Refining a nanobody against an Endozoicomonas globin

A helical protein surface that mixes greasy and polar side chains poses a two-part problem. A binder must cover the nonpolar groups closely enough to exclude water, without burying charges or hydrogen-bonding groups that have no partner. The target here, a globin from Endozoicomonas, presented such a surface to a nanobody. All structures and binding outcomes below were computed, and none was measured.

Target sequence: METEYTPIFNDSFQRCTGDPDFLDRFYRIFLSSSEEVKAKFSHTDMQLQKKIMLKSLAYMVHANINPASIHKTAINHDKHHLNIAPHFYELWLDSMIQAVEQTDPCFNEKVAQAWRETLQPGINHMIKQYHAS

Starting nanobody: QVQLQESGGGLVQAGGSLRLSCAASGNTPNIFLEGWYRQAPGKEREFVAGIFVLDVLIYADSVKGRFTISRDNAKNTVYLQMNSLKPEDTAVYYCAVLDLGYKTSSGNYLYWGQGTQVTVSS

A model of the two together, with the target as the first chain:
Amino acid sequence: METEYTPIFNDSFQRCTGDPDFLDRFYRIFLSSSEEVKAKFSHTDMQLQKKIMLKSLAYMVHANINPASIHKTAINHDKHHLNIAPHFYELWLDSMIQAVEQTDPCFNEKVAQAWRETLQPGINHMIKQYHAS
Amino acid sequence: QVQLQESGGGLVQAGGSLRLSCAASGNTPNIFLEGWYRQAPGKEREFVAGIFVLDVLIYADSVKGRFTISRDNAKNTVYLQMNSLKPEDTAVYYCAVLDLGYKTSSGNYLYWGQGTQVTVSS
Repeated sequence: METEYTPIFNDSFQRCTGDPDFLDRFYRIFLSSSEEVKAKFSHTDMQLQKKIMLKSLAYMVHANINPASIHKTAINHDKHHLNIAPHFYELWLDSMIQAVEQTDPCFNEKVAQAWRETLQPGINHMIKQYHAS
Repeated sequence: QVQLQESGGGLVQAGGSLRLSCAASGNTPNIFLEGWYRQAPGKEREFVAGIFVLDVLIYADSVKGRFTISRDNAKNTVYLQMNSLKPEDTAVYYCAVLDLGYKTSSGNYLYWGQGTQVTVSS
């Protein structure tokens, strides 16, 4: 009934968020993922941007447990507001997993899959809202 | 295992204030979220406010600017200060702790208090 990924994600999440460089790695990988990402998300206040990225991670993890919690965030990111197109979430997820790989000494394909399984429901909700807007 | 005890609910006039408290006992080695949910009659339980990992504060849009979440680590207690209350805030308020470090015997990592009623009369 419960997936084998839940404790794997939880342990990896602790290892990564306990490393002070994790968000820096994620942010730099994400900005490097395309010129479009860099243009949209690169700002002079790097510390504020990293805090926003940590908040995005918290929302996605929380959405896995409480899907309704991300709905207002999804509206704010749709075509009529921030206009965050679906491909940005694909890059966000890929960049997050790369940062996990660079941070988690226990990283393997099960860890990567655990992060995908945990974050994908929130991403699906964001994409669904974007298309409906 | 974690036990959560809420207090501070009650009946208040619209525009008034209440402060909810949630005292936690037990060990929570890997807290992702400490916070508050609410459930009005005939509605689904909804998130209100939380203190997430690395002290990220998140509020539902319906309460931003009116509610403030805080924690007193010495008392192991989370507070929800509710100002400018509206009839729409009427609900049972539940304290919640999400612990990512250990599964409960029920298969949930999320611990709930028993709830405290908040009633805002117009």

Residues are numbered sequentially along each chain, without an antibody numbering scheme. Every edit was made in the binder, and each step was compared with the running best.

The first step combined Phe52Leu, Val53Tyr and Tyr109Met. In the binder's CDR2 loop, Phe52 lay against target Ala58 and His62, and Val53 against target Phe13, while Tyr109 in CDR3 had no steady contact. For binding to the target, the combination was predicted to be detrimental, and it was dropped. No reliable pose emerged. Losing a ring at 52 or crowding position 53 could have been responsible, but the edits could not be separated.

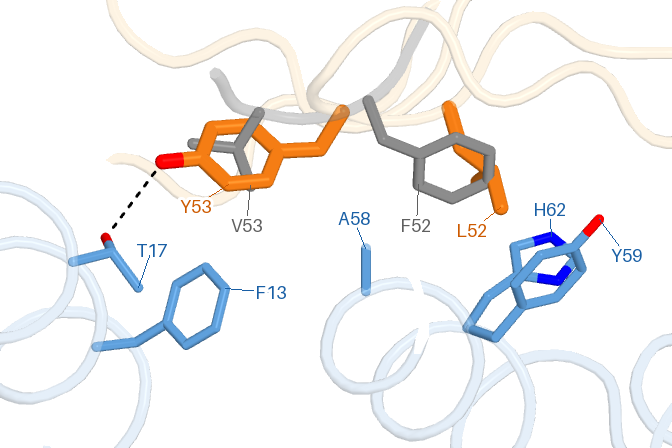
Val53Tyr and Phe52Leu near target Phe13, Thr17, Ala58, Tyr59 and His62, with old side chains gray, new ones orange and target residues blue. These views use one predicted model apiece and draw its polar contacts as dashes; some don't hold up in repeat predictions, and the text doesn't count them.

Next came Val53Ile and Leu54Arg in CDR2, where Val53 touched target Phe13 and the binder's Leu54 touched the target's own Leu54. The variant was predicted to be far better able to bind, and it became the running best. Ile53 reached both target Phe13 and Leu54, whereas Arg54 held no steady contact, and binder Leu100 lost a backbone hydrogen bond to target Asn10. Isoleucine's extra carbon may have let one residue cover both hydrophobic partners while arginine faced water, though neither edit was tested alone.

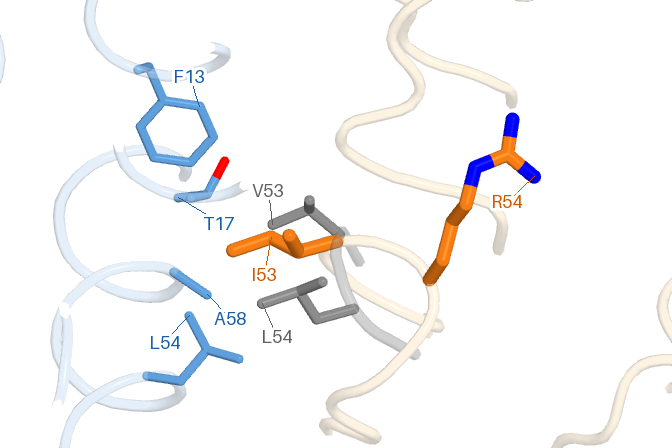
Val53Ile and Leu54Arg with target Phe13, Thr17, Leu54 and Ala58.

Phe32Tyr, Leu98Lys and Gly107Gln followed. Phe32 in CDR1 nestled among target Phe13, Ala58, Val61, His62 and Ile65. In CDR3, Leu98 rested on target Ile65, and Gly107 grazed target Glu2, Thr6 and Asn10. With these edits, predicted affinity fell sharply, so they were discarded. The variant could not be placed with confidence. A hydroxyl and a charge introduced against largely nonpolar surface would both be costly to strip of water, which offered one possible explanation.

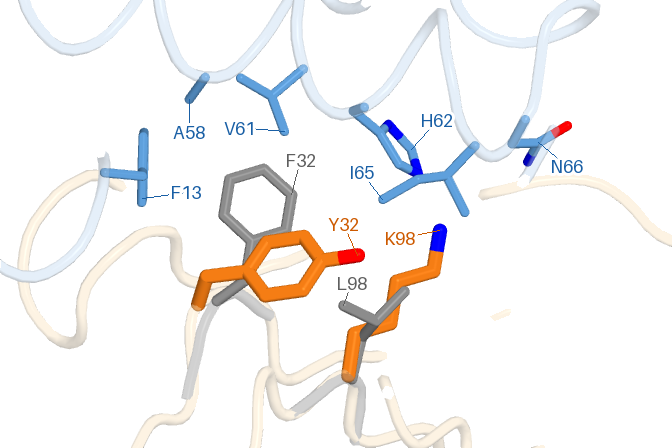
Phe32Tyr and Leu98Lys laid onto the earlier pose, with target Phe13, Ala58, Val61, His62, Ile65 and Asn66.

Leu100Met changed a single CDR3 residue that leaned on target Asn10 and Phe13. With this edit, the binder was expected to bind more tightly, and the variant became the running best. Met100 kept the same two partners, so the gain did not come from a new one. Its unbranched, flexible side chain perhaps fitted that surface more comfortably than the forked leucine.

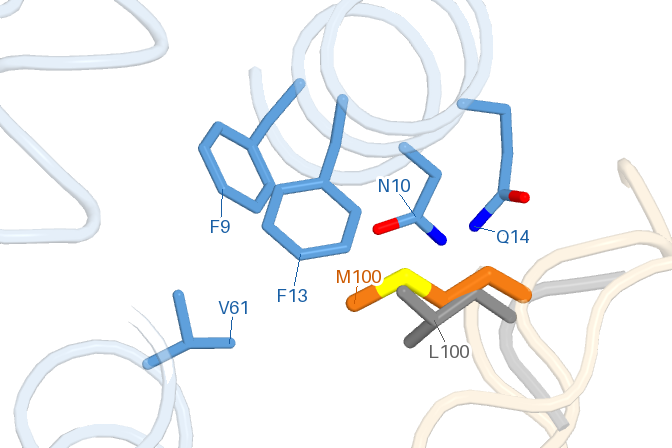
Leu100Met with target Phe9, Asn10, Phe13, Gln14 and Val61.

Pro29Ser altered a CDR1 residue with no steady hold on the target. Introduced into the running best, it produced a large loss in predicted binding and was rejected. No dependable pose was found. Proline restricts the backbone, so it may have been shaping the loop that presented the binder's Phe32.

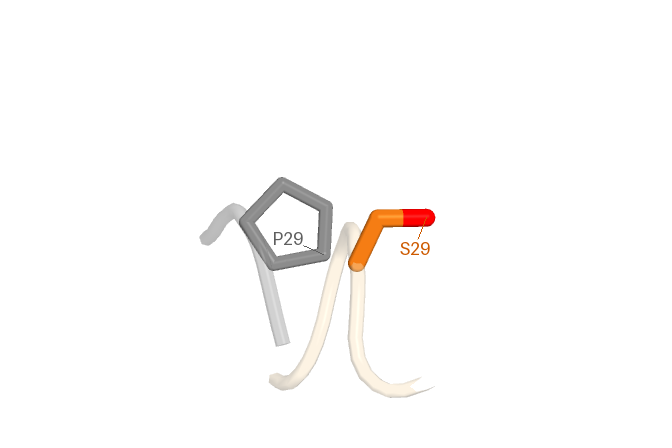
Pro29Ser, with no target residue close enough to be drawn.

The next step paired Ile58Leu with Thr104Gly. Ile58 in CDR2 sat against target Lys55 and Tyr59, and Thr104 in CDR3 made no lasting contact. Computed affinity was similar to that of the running best, which stayed in place. Leu58 kept both partners and added target Ala58, while Gly104 remained out of contact. Binder Tyr37 gained a hydrogen bond to target Asn66, and Met100 reached target Phe9. The leucine isomer apparently did much the same job, and the extra contacts brought no clear predicted benefit.

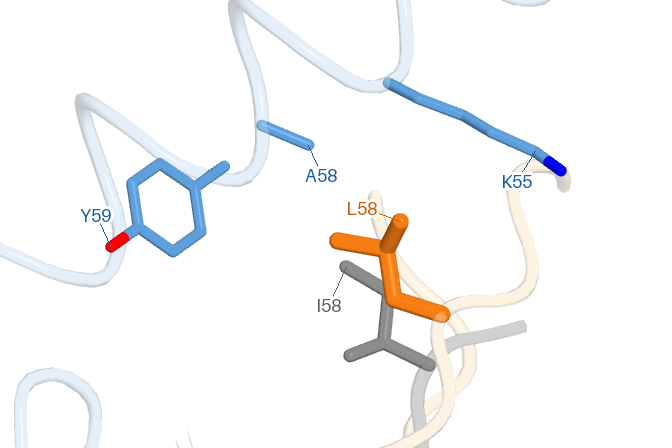
Ile58Leu with target Lys55, Ala58 and Tyr59.

Leu33Met replaced a CDR1 residue that only brushed target His62. For binding, the edit was predicted to be detrimental, and it was not kept. Met33 also only brushed the histidine, but the pose shifted. Binder Ile53 traded target Leu54 for Gln14, and Arg54 formed hydrogen bonds to target Thr17 and the Gln14 backbone. Binder Phe32 left target His62, and Asn30 stopped packing against target Gln14. The new polar bonds seemingly did not repay the lost packing.

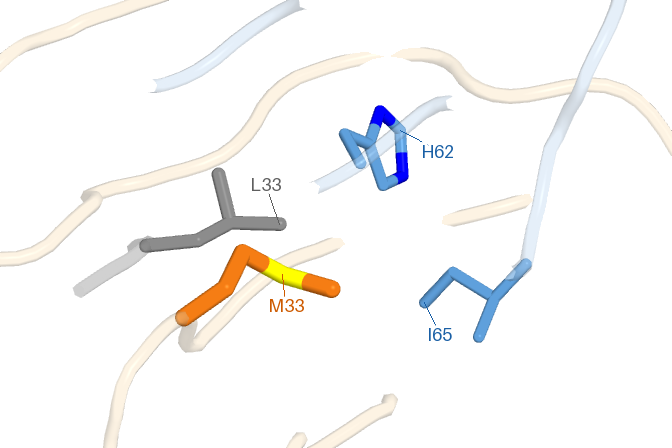
Leu33Met with target His62 and Ile65.

Phe52Tyr was then tried with Lys103Ser. Phe52 contacted target Ala58 and His62, while Lys103 in CDR3 had no regular partner. The variant was predicted to be much less able to bind and was set aside. Its position on the target was left uncertain. The added hydroxyl was the more natural suspect, since it fell within the interface, but this step did not isolate it.

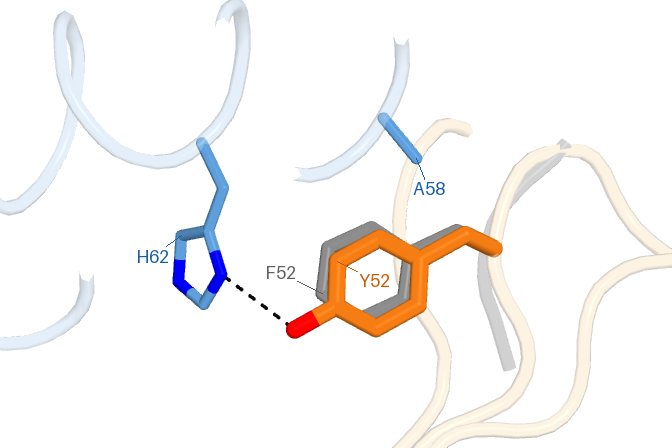
Phe52Tyr with target Ala58 and His62.

Pro29Ser returned alongside Leu98Ile. Pro29 had no steady target contact, and Leu98 lay on target Ile65. Affinity was predicted to decrease greatly, leaving the running best unchanged. Again there was no trustworthy pose. Because Pro29Ser had done this by itself, the result said little about Leu98Ile.

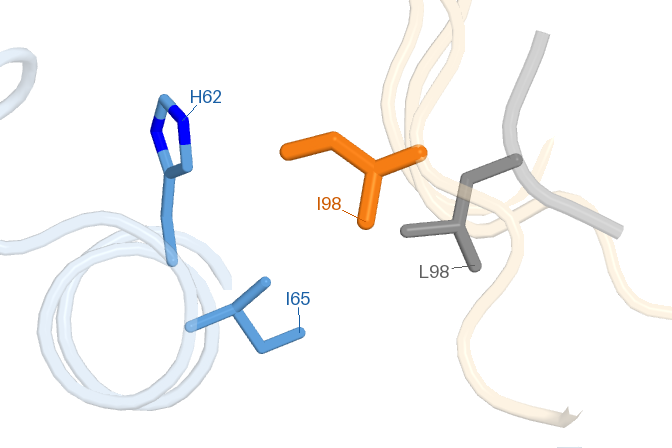
Leu98Ile with target His62 and Ile65.

Leu57Met, Gly107Met and Asn108Pro came next. Leu57 in CDR2 skimmed target Lys55, and Gly107 skimmed target Glu2 and Thr6. Asn108 in CDR3 hydrogen-bonded to target Asn10 and, through a backbone bond, to target Glu2. With these edits, the binder was expected to bind far less tightly, and none was retained. Met57 still skimmed Lys55, while Met107 and Pro108 only grazed target Ile65. The pose shifted, with the same contacts gained and lost elsewhere as for Leu33Met. Proline has neither a side-chain amide nor a backbone NH, so the lost hydrogen bonds plausibly contributed.

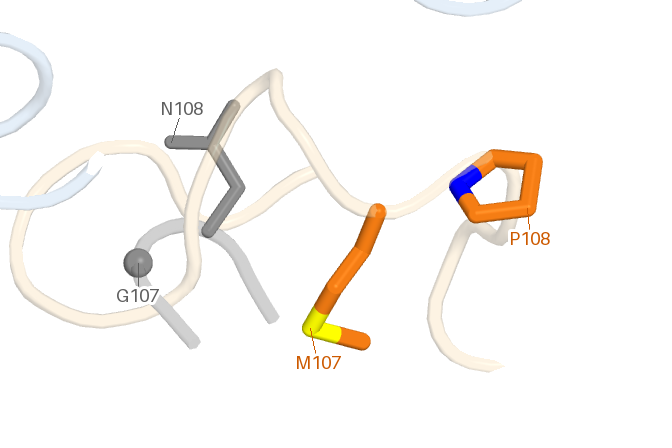
Asn108Pro and Gly107Met, with the old binder laid onto the new pose and no target residue close enough to be drawn.

Glu34Met changed a CDR1 position that made no consistent contact. In the running best, it produced a loss in modelled binding and was dropped. Met34 found no partner either, yet the binder shifted. Its Ile53 and Arg54 moved onto target Gln14, and Arg54 also bonded to target Thr17. Binder Phe32 lost target Ala58 and His62, and Asn30 lost its packing on target Gln14. The effect was presumably indirect, perhaps through support of the loop.

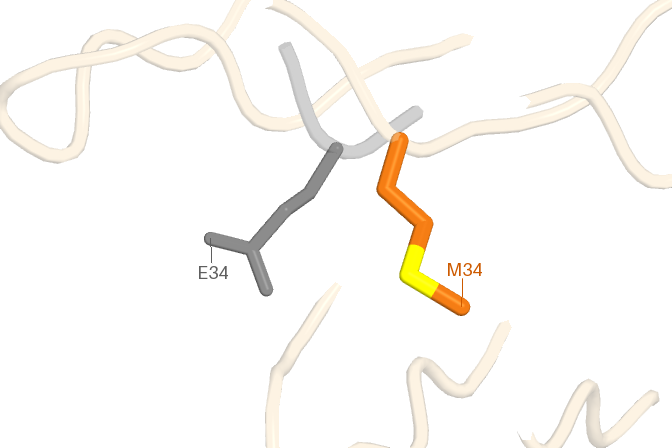
Glu34Met, with no target residue close enough to be drawn.

Phe52Tyr was next paired with Tyr102Arg. Phe52 rested on target Ala58 and His62, and Tyr102 in CDR3 lacked a steady contact. Predicted affinity was much lower than for the running best, so the pair was discarded. Tyr52 kept both partners and added a hydrogen bond to His62, while Arg102 stayed free. In the shifted pose, binder Met100 exchanged target Phe13 for Phe9 and Val61, Asn108 lost its bond to target Asn10, and Asn30 slipped off target Gln14. Accommodating the hydroxyl may have displaced the binder, although Arg102 could have shared the blame.

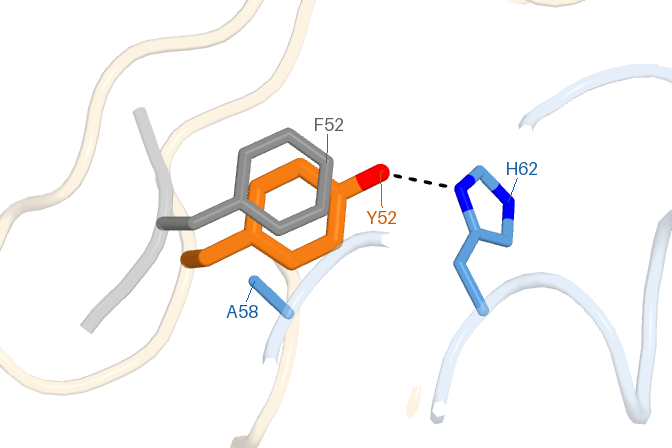
Phe52Tyr with target Ala58 and His62.

Leu33Asn revisited the CDR1 leucine at the fringe of target His62. The edit was predicted to be strongly detrimental to binding and was rejected. No convincing pose remained. Since nonpolar methionine had also fared poorly, though less so, both the shape and the hydrophobicity of leucine probably helped to seat this loop.

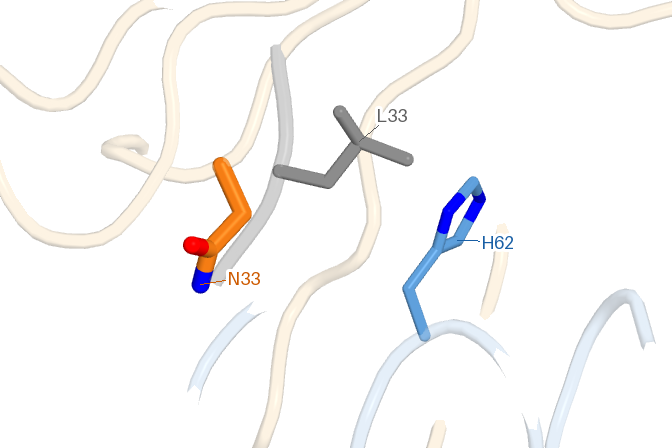
Leu33Asn laid onto the earlier pose, with target His62.

Phe52Trp and Ile58Leu were made together in CDR2. Phe52 touched target Ala58 and His62, and Ile58 touched target Lys55 and Tyr59. The variant was predicted to be far less able to bind and was not carried forward. It had no well-defined pose. Ile58Leu had been tolerated earlier, which suggested that tryptophan was too bulky for the space that phenylalanine filled.

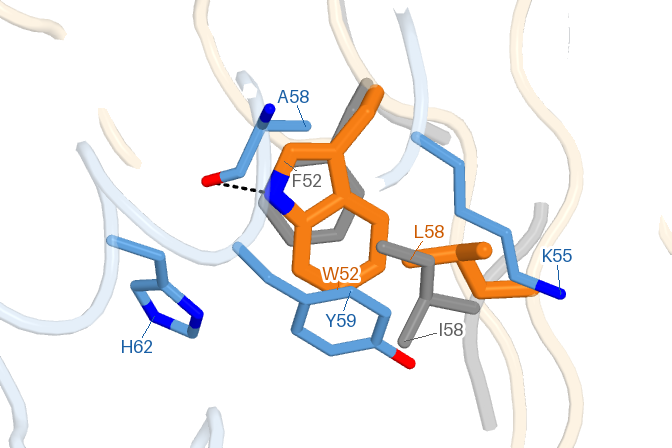
Phe52Trp and Ile58Leu with target Lys55, Ala58, Tyr59 and His62.

Another step combined Leu57Ile, Leu98Ile and Lys103Ser. Leu57 lightly touched target Lys55, Leu98 rested on target Ile65, and Lys103 had no stable partner. Affinity was predicted to increase, and all three edits entered the running best. Ile57 and Ile98 kept their predecessors' contacts, and Ser103 came just within reach of target Pro7 and Asp11. Binder Leu33 now packed against target His62, Asp61 against target His77, and Met100 against target Phe9. Small changes of shape may have settled the whole interface, but no single edit could be credited. Their tolerance here also pointed to Phe52Tyr and Pro29Ser as the likely problems in the earlier pairs.

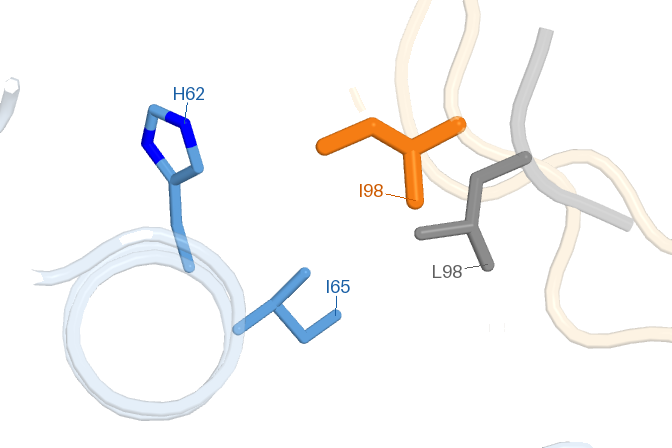
Leu98Ile with target His62 and Ile65.

Phe32Leu was tried with Tyr59Phe. Phe32 contacted target Phe13, Ala58, Val61, His62 and Ile65, while the binder's Tyr59 in CDR2 had no steady contact. With these edits, the binder was expected to bind much less tightly, and the running best stood. Leu32 retained only target Val61, and Phe59 made a backbone hydrogen bond to the target's Tyr59. As the pose shifted, binder Ile53 lost target Leu54, Met100 traded target Phe9 for Gln14, and Asp61 moved from target His77 to Lys72. Leucine was probably too small to span the patch that the ring had covered.

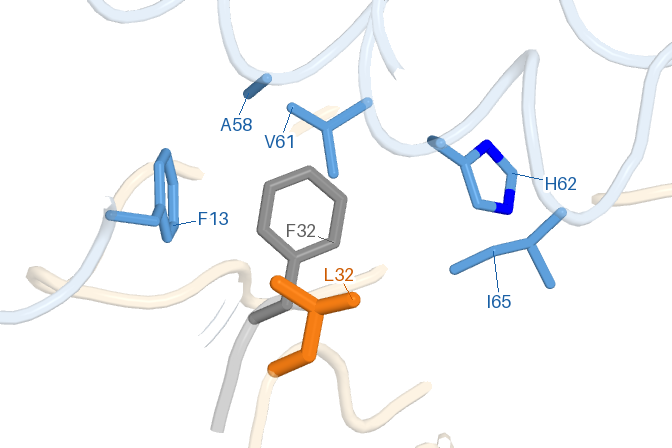
Phe32Leu with target Phe13, Ala58, Val61, His62 and Ile65.

The overall best design carried Val53Ile, Leu54Arg, Leu57Ile, Leu98Ile, Leu100Met and Lys103Ser. It had a confidently modelled interface and was predicted to bind far better than the start.

Final nanobody: QVQLQESGGGLVQAGGSLRLSCAASGNTPNIFLEGWYRQAPGKEREFVAGIFIRDVIIYADSVKGRFTISRDNAKNTVYLQMNSLKPEDTAVYYCAVIDMGYSTSSGNYLYWGQGTQVTVSS

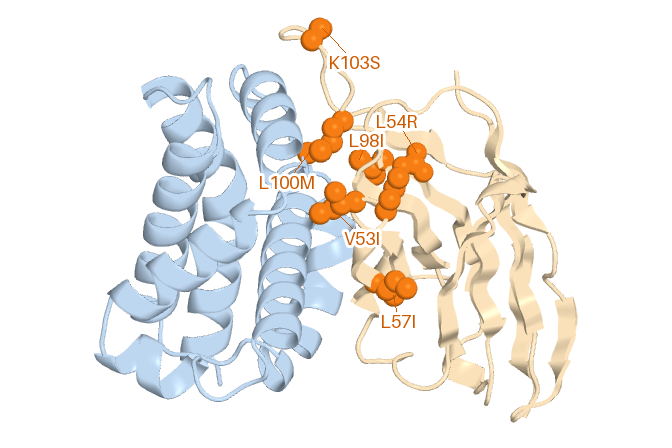
The final complex, with the target pale blue, the binder pale orange and the side chains that differ from the start as orange spheres.

For this target, the predictions favored closely fitted nonpolar side chains. They favored phenylalanine at binder position 32, spanning target Phe13, Ala58, Val61, His62 and Ile65, and at 52, against target Ala58 and His62. Every replacement of either ring fared worse, though always alongside other edits. Around them, the preferred choices were isoleucine at 53 for target Phe13 and Leu54, methionine at 100 for target Phe9, Asn10 and Phe13, and branched aliphatic residues at 58 for target Lys55 and Tyr59 and at 98 for target Ile65.

Polar contacts completed the modelled interface: binder Asn108 with target Glu2 and Asn10, framework Tyr37 with target His62, and a salt bridge from binder Asp55 to target Lys51. Of these, only Asn108 was edited. The predictions also favored keeping binder Pro29, Leu33 and Glu34, despite their limited direct contact. They argued against adding hydroxyls, charge or much bulk to the hydrophobic center, and against accepting new hydrogen bonds at the price of its packing.